Side chains at the interface of a minibinder and a chemotaxis protein

The surface our binder covers is made mostly of strands, bordered by loops and a piece of helix, and it mixes hydrophobic side chains with charged ones. It belongs to a chemotaxis signal transduction protein from Halobacteroidaceae, of which our sequence may be a single domain.

The target: MANTEQMIIFDIGNEKFGIRITRVHEIIRMKEITELPDTSEYFAGIINLRGDIISVIDLRRRFGVKSREDTDETRIIVVGFKGQDVGLIVDAVSEVLHIDPADIDDPPQSMVSIKNNYLIGIAKSEDDMINILDLDNLLESKEDIKIEK

The starting design, a helical minibinder of 92 residues: QKLPERIAKEAQKILEALKSKAKSKKAKKLYSEAKQYIISAGILASHMNEAEKEKDKKKRKKELKKLSNQFAEVFDKFMETFGKFLEAIKNQ

A model of the two together, with the target as the first chain:
Amino acid sequence: MANTEQMIIFDIGNEKFGIRITRVHEIIRMKEITELPDTSEYFAGIINLRGDIISVIDLRRRFGVKSREDTDETRIIVVGFKGQDVGLIVDAVSEVLHIDPADIDDPPQSMVSIKNNYLIGIAKSEDDMINILDLDNLLESKEDIKIEK
Amino acid sequence: QKLPERIAKEAQKILEALKSKAKSKKAKKLYSEAKQYIISAGILASHMNEAEKEKDKKKRKKELKKLSNQFAEVFDKFMETFGKFLEAIKNQ
């Protein structure tokens, strides 16, 4: 369909999330992460990806999911932001899904958390509710990914 | 829809239709690996669609050649992994 958008669908805990596929550079398996002192609790550290140093944030921590252990399904979604690559740790990547923007509803007001600013909306797909991320708002947070300015 | 995007979409549908047949640990691991490759192929296909919008013909041709090679490489890995997956579910 000419007006649908492709989304990368991923899991954090029992919830599904989506980001626009055009924002995603690649998906990689977990790599050894170098932790850094004096960073936000959501900042997992840095990785070396083909010679480039990439900041990695842990979306499981960011969305308030209690301590989640890595599994064979754990992935890092590499996205572009302001000319830099940023890694996002998620529990699994599920699929590429076509979503009509008209089917994206506003987030429920009951989702009163610091995190409401990073949702574009909620989409339904079959029996699932998918939280569509506003990646730009998520990544502009001073607490998440910036180690320096 | 562009051809790489349709290829990736159809391959994803075929793989997903077989998800429930993955019972063994080996089959589940191969399903997960094949899924990652086909999602990666979809990402590359989306990048090719965006590259088509570049107005500079030389820059557009260079970027599309690079992305097409990357798509072909990733899709070959998907096909190889998918073949192993089919053998694994057959042998369960």
């Amino acid at each position: 369909m000419a007006n649908t958008e492709q989304m990368i669908i991923f899991d954090i805990g029992n919830e599904k999330f989506g980001i626009r596929i055009t924002r995603v550079h690649e998906i990689i398996r977990m790599k050894e992460i170098t932790e850094l002192p004096d960073t936000s609790e959501y900042f997992a550290g840095i990785i070396n990806l083909r010679g480039d140093i990439i900041s990695v944030i842990d979306l499981r921590r960011r969305f308030g999911v209690k301590s989640r252990e890595d599994t064979d399904e754990t992935r890092i979604i590499v996205v572009g932001f302001k000319g830099q690559d940023v890694g996002l740790i998620v529990d699994a990547v599920s699929e590429v899904l076509h979503i009509d923007p008209a089917d994206i509803d506003d987030p429920p007001q009951s989702m009163v958390s610091i995190k409401n600013n990073y949702l574009i909306g909620i989409a339904k797909s079959e029996d699932d509710m998918i939280n569509i991320l506003d990646l730009d708002n998520l990544l502009e947070s001073k607490e998440d990914i910036k180690i320096e300015k | 829809q562009k051809l790489p995007e349709r290829i990736a979409k159809e391959a994803q549908k075929i793989l997903e239709a077989l998800k429930s047949k993955a019972k063994s640990k080996k089959a589940k691991k191969l399903y997960s690996e094949a899924k990652q490759y086909i999602i990666s192929a979809g990402i590359l296909a989306s990048h090719m669609n965006e590259a088509e919008k570049e107005k500079d013909k030389k820059k557009r041709k260079k970027e599309l050649k690079k992305l097409s090679n990357q798509f072909a490489e990733v899709f070959d890995k998907f096909m190889e992994t998918f073949g192993k997956f089919l053998e694994a579910i057959k042998n369960q």

Every structure and every change in binding here comes from computation, and none from measurement. We compare each candidate with the reference, the best design so far.

1. The binder's Lys9, in helix 1, rests against the target's His98, while its Glu33, in helix 2, grazes the target's Arg29. Does K9R+E33P bring stronger binding than the starting design? No, predicted binding weakens. No reliable placement emerges, so contacts cannot explain it. Proline may disrupt helix 2, but this pair cannot separate the two mutations.

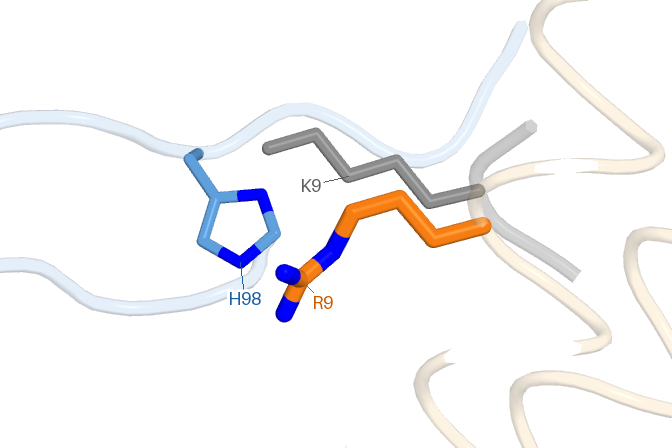
K9R beside target His98, with the old side chain gray, the new one orange and target residues blue. Here and below, any dashes link polar atoms that lie close in one sampled model; some don't hold up in repeat predictions, and the text doesn't count them.

2. Binder Gln12 lies against target Glu95 and Val96 and hydrogen bonds to the latter's backbone. Is Q12Y likely to harm binding? Yes, harm is predicted. The modelled arrangement is uncertain, though a bulky ring plausibly cannot reproduce the amide's backbone bond.

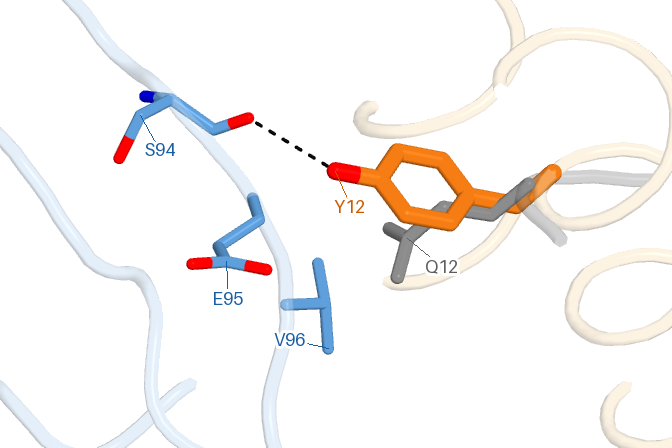
Q12Y with target Ser94, Glu95 and Val96.

3. Binder Ser40, in helix 2, only brushes target Ile27. Does the S40N variant bind more tightly than the reference? Yes, far more tightly, by prediction. Asn40 settles against Ile27 and hydrogen bonds to its backbone, while binder Ile43 gains contact with target His25 and Glu26. The longer side chain apparently reaches a strand that serine cannot engage. We carry S40N forward.

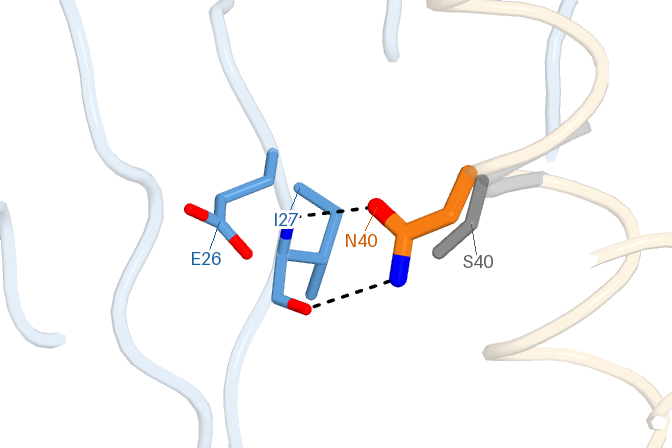
S40N with target Glu26 and Ile27.

4. Binder Lys35, in helix 2, hydrogen bonds to the backbone of target Val93 and leans on Ser94 beside it. What would you predict for K35R? Complex formation is predicted to be about the same. Arginine keeps both contacts and adds a salt bridge to target Glu73, which may gain little in competition with water. Lysine stays.

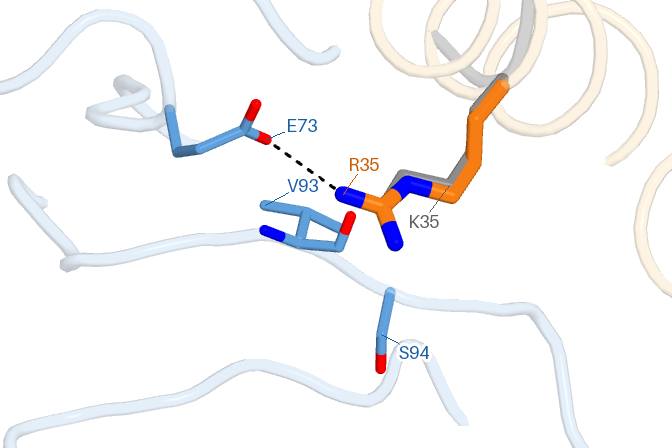
K35R with target Glu73, Val93 and Ser94.

5. Farther along helix 2, binder Ser46 sits against target Ile21. Suppose we introduce S46A: what happens to binding? Computed binding increases. Alanine touches the same residue, but probably suits a hydrophobic neighbour better and also favours the helix. S46A joins the reference.

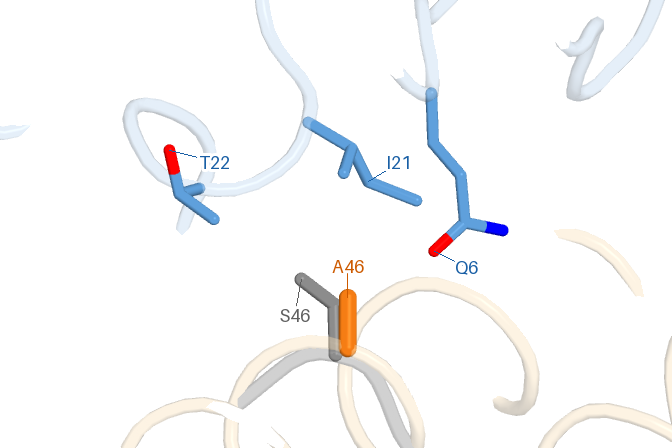
S46A with target Gln6, Ile21 and Thr22.

6. Binder Asn40 holds the backbone of target Ile27, and binder Ile43 nestles among target Ile8, Ile21 and Val24 through Ile27. Does N40Y+I43V strengthen binding? No, predicted binding weakens sharply, and no dependable complex is available to inspect. Losing the amide and shrinking a hydrophobic anchor could each contribute.

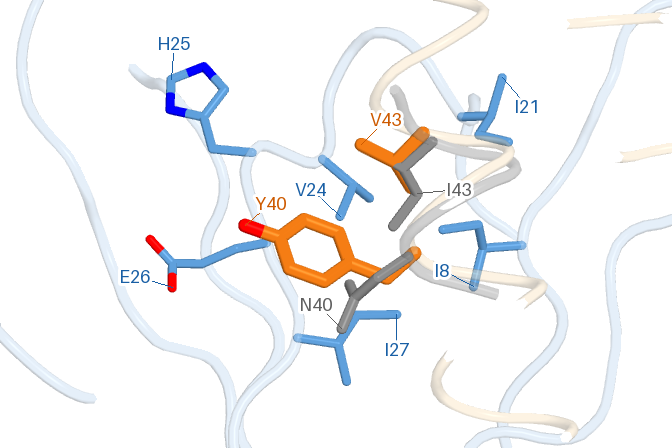
N40Y+I43V with target Ile8, Ile21 and Val24 through Ile27.

7. In helix 1, binder Glu5 touches target Gln6 and hydrogen bonds to target His98, while binder Gln12 bonds to the target's Val96 backbone. Is E5Q+Q12L likely to be harmful? Yes, it is expected to hurt binding. Gln5 bonds to Gln6 instead, and Leu12 scarcely reaches Val96. As with tyrosine, the missing amide at position 12 is a suspect, though this pair does not isolate it.

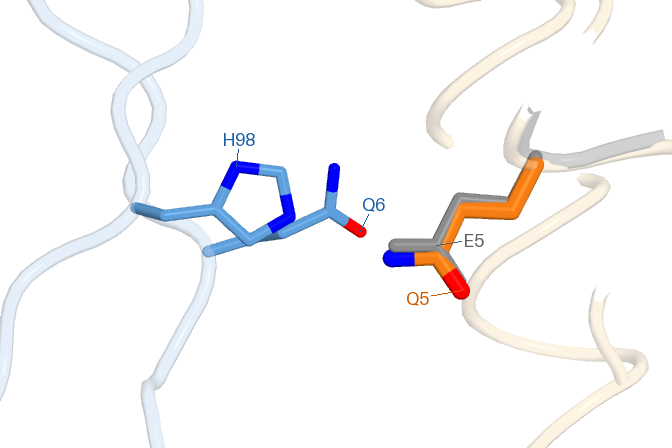
E5Q with target Gln6 and His98.

8. Binder Gln36, in helix 2, hydrogen bonds to target Arg75 and the Ile27 backbone, and binder Glu5 still meets target Gln6 and His98. Does E5Q+Q36R bind more tightly than the reference? No, about as tightly in the model. Gln5 bonds to Gln6. Arg36 keeps the backbone bond and stretches along target Ile27, Ile28 and Arg29, contact that may offset repulsion from Arg29 and Arg75. Neither mutation is kept.

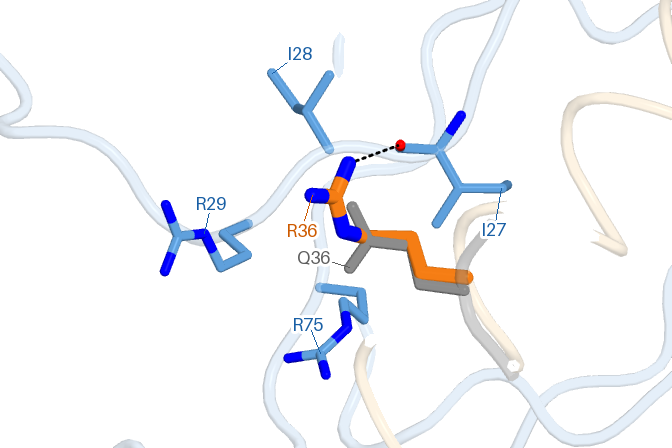
Q36R with target Ile27, Ile28, Arg29 and Arg75.

9. Now take binder Glu5 alone, with its contacts to target Gln6 and His98. How does E5T affect complex formation? It is predicted to leave it essentially unaffected. Threonine hardly reaches either partner, which suggests that these contacts matter little. Glu5 remains.

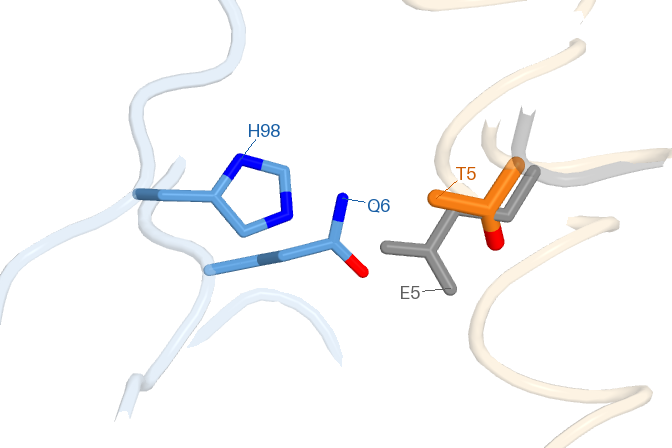
E5T with target Gln6 and His98.

10. Binder Gln36 bonds to target Ile27 and Arg75, while Gly42, on the same binder helix, just skims target Ile21. What happens if we introduce Q36D+G42L? Predicted binding increases. Asp36 gives up the backbone bond and forms salt bridges with target Arg29 and Arg75, and Leu42 lies against target Val96. Both charge pairing and added hydrophobic contact could help, and we cannot divide the credit. Both mutations enter the reference.

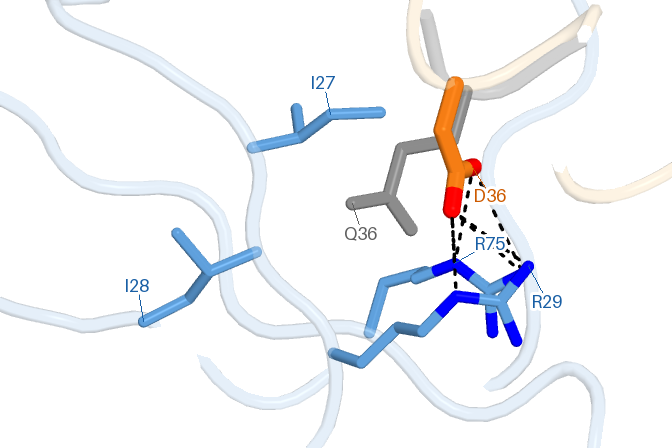
Q36D with target Ile27, Ile28, Arg29 and Arg75.

11. Binder Leu18, in helix 1, makes no lasting contact with the target. Does L18K bring about stronger binding? No, modelled binding weakens. Lysine makes no lasting contact either, so the interface offers no explanation. Perhaps a charge here unsettles the binder's own fold.

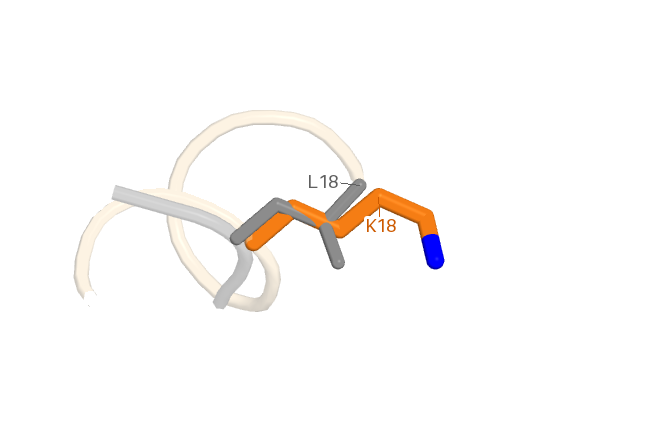
L18K, with no target residue near enough to draw.

12. Binder Asn40 now touches target Glu26 and bonds to the Ile27 backbone. Is N40G likely to harm binding? Yes, the prediction is a loss. Glycine holds on to neither residue. The missing hydrogen bond is a likely cause, and glycine's flexibility may also loosen the helix.

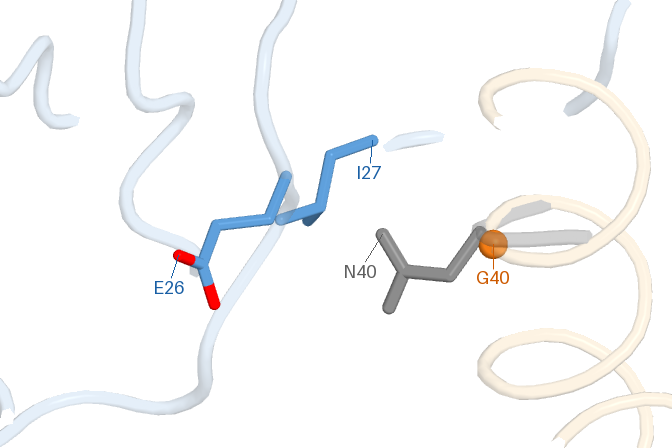
N40G with target Glu26 and Ile27.

13. Binder Ile43 fits among target Ile8, Ile21, Val24, His25 and Glu26. Does the I43Y variant bind more tightly? No, it is computed to bind far less tightly. Tyrosine loses Ile8 and hydrogen bonds to the target's Ile27 backbone, while binder Asn40 loses its own bond there. The ring seems too large for this site, making its new bond at a neighbour's expense.

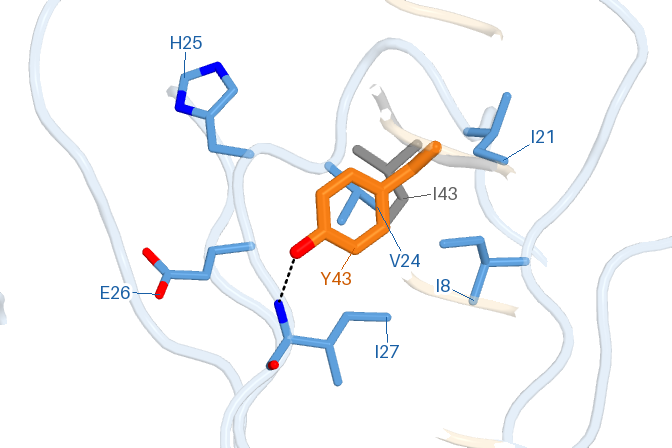
I43Y with target Ile8, Ile21 and Val24 through Ile27.

14. Binder Lys35 bonds to the target's Val93 backbone, and binder Asp36 pairs with target Arg29 and Arg75. What do you expect from K35R+D36S? Complex formation is predicted to be disfavoured. Arg35 keeps the backbone bond, but Ser36 offers only a hydrogen bond to Arg75. Since K35R alone is neutral in an earlier reference, the lost salt bridges are the likelier cause.

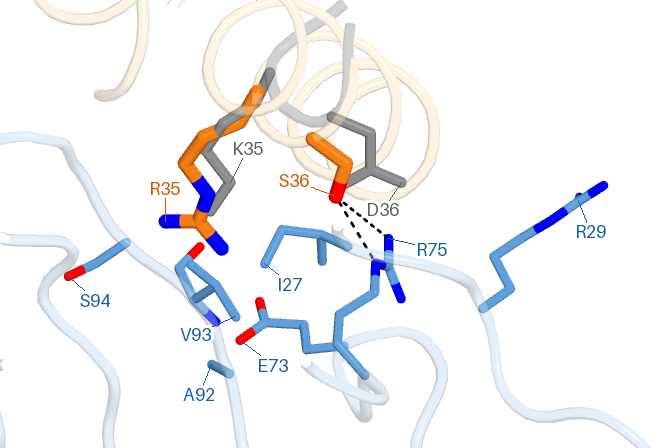
K35R+D36S with target Arg29, Glu73, Arg75, Val93 and Ser94.

15. Binder Glu33 makes only glancing contact with target Arg29. If we reverse its charge with E33R, what happens to binding? Predicted binding stays put, and so does the reference. Arg33 brings a like charge near Arg29, but a flexible side chain at the rim can presumably tolerate that.

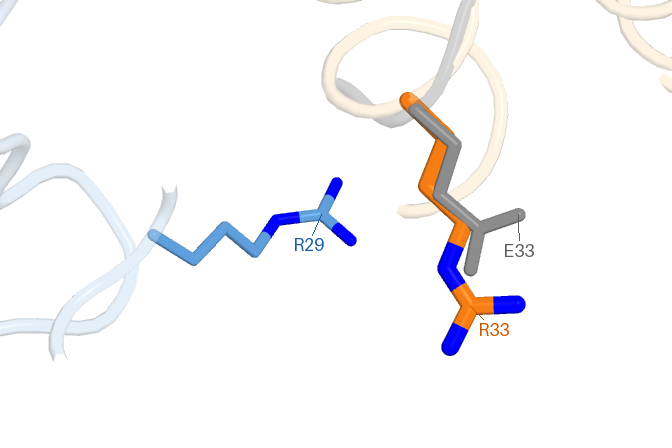
E33R with target Arg29.

16. Return to binder Asn40, which rests on target Glu26 and bonds to the Ile27 backbone. Does N40Y on its own give stronger binding? No, binding weakens in the prediction. Tyrosine still touches Glu26 but lacks the backbone bond, so bulk appears to be no substitute for a well-placed amide.

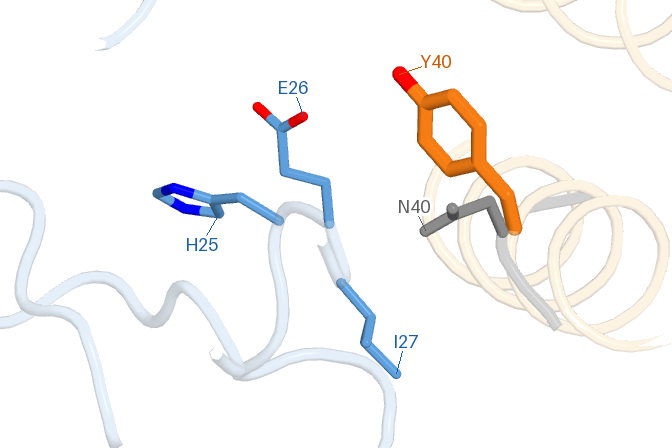
N40Y with target His25, Glu26 and Ile27.

17. Next to that backbone-bonding Asn40, binder Ile39 contacts target Ile27, Val93 and Glu95. Is I39V+N40E likely to be harmful? Yes, severely so in the model. Val39 touches target Val93 and Val96 but misses Ile27, and Glu40 finds no stable partner, perhaps repelled by target Glu26. Either mutation may account for much of the damage.

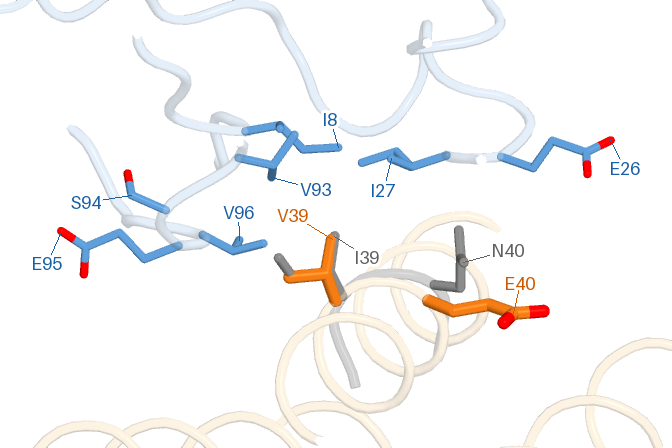
I39V+N40E with target Glu26, Ile27 and Val93 through Val96.

18. Binder Lys9 now only brushes target Gln6 and His98. Does the K9R variant bind more tightly than the reference? No, it is predicted to bind about as tightly, although arginine lies against His98 and hydrogen bonds to it. Lysine stays. This makes proline the likelier culprit in candidate 1, though the reference has since changed.

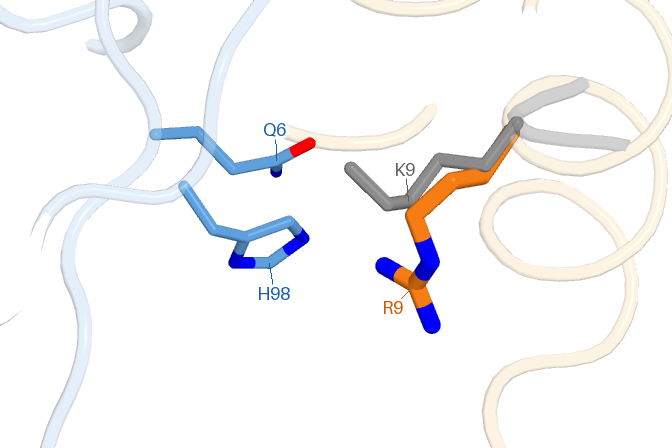
K9R with target Gln6 and His98.

The best design overall is candidate 10, carrying S40N+S46A+Q36D+G42L. Its interface is modelled with confidence, and its predicted binding is far better than that of the start.

Its sequence: QKLPERIAKEAQKILEALKSKAKSKKAKKLYSEAKDYIINALILAAHMNEAEKEKDKKKRKKELKKLSNQFAEVFDKFMETFGKFLEAIKNQ

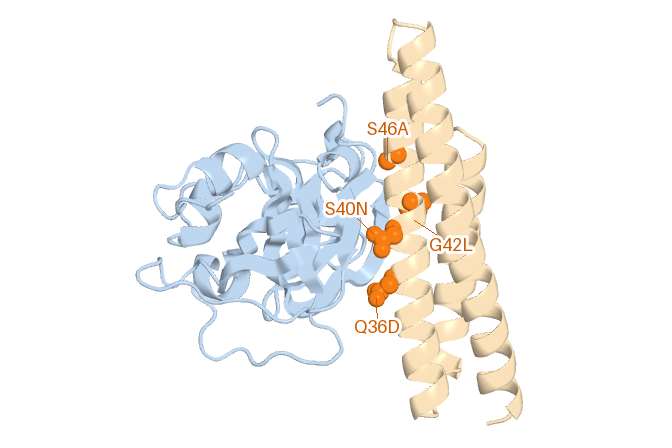
The final complex, with the target pale blue, the binder pale orange and side chains that differ from the start as orange spheres.

So what does this target want? The predictions favour an interface carried by the binder's helix 2. At its centre, isoleucine at 43 fits the hydrophobic patch of target Ile8, Ile21 and Val24, and asparagine at 40 reaches the target's Ile27 backbone. Alanine is preferred to serine at 46. Aspartate at 36, facing target Arg29 and Arg75, and the aliphatic binder residues Ile39 and Leu42 are also favoured, though the evidence for each comes from paired mutations. Position 35 accepts lysine or arginine for its bond to the target's Val93 backbone, and helix 1 does best with glutamine at 12, bonded to the target's Val96 backbone.

Binder positions 5, 9 and 33 tolerate some change without gain. The predictions advise against replacing the amides at 12 and 40, crowding position 43 with tyrosine, putting lysine at 18 and, probably, placing proline in helix 2.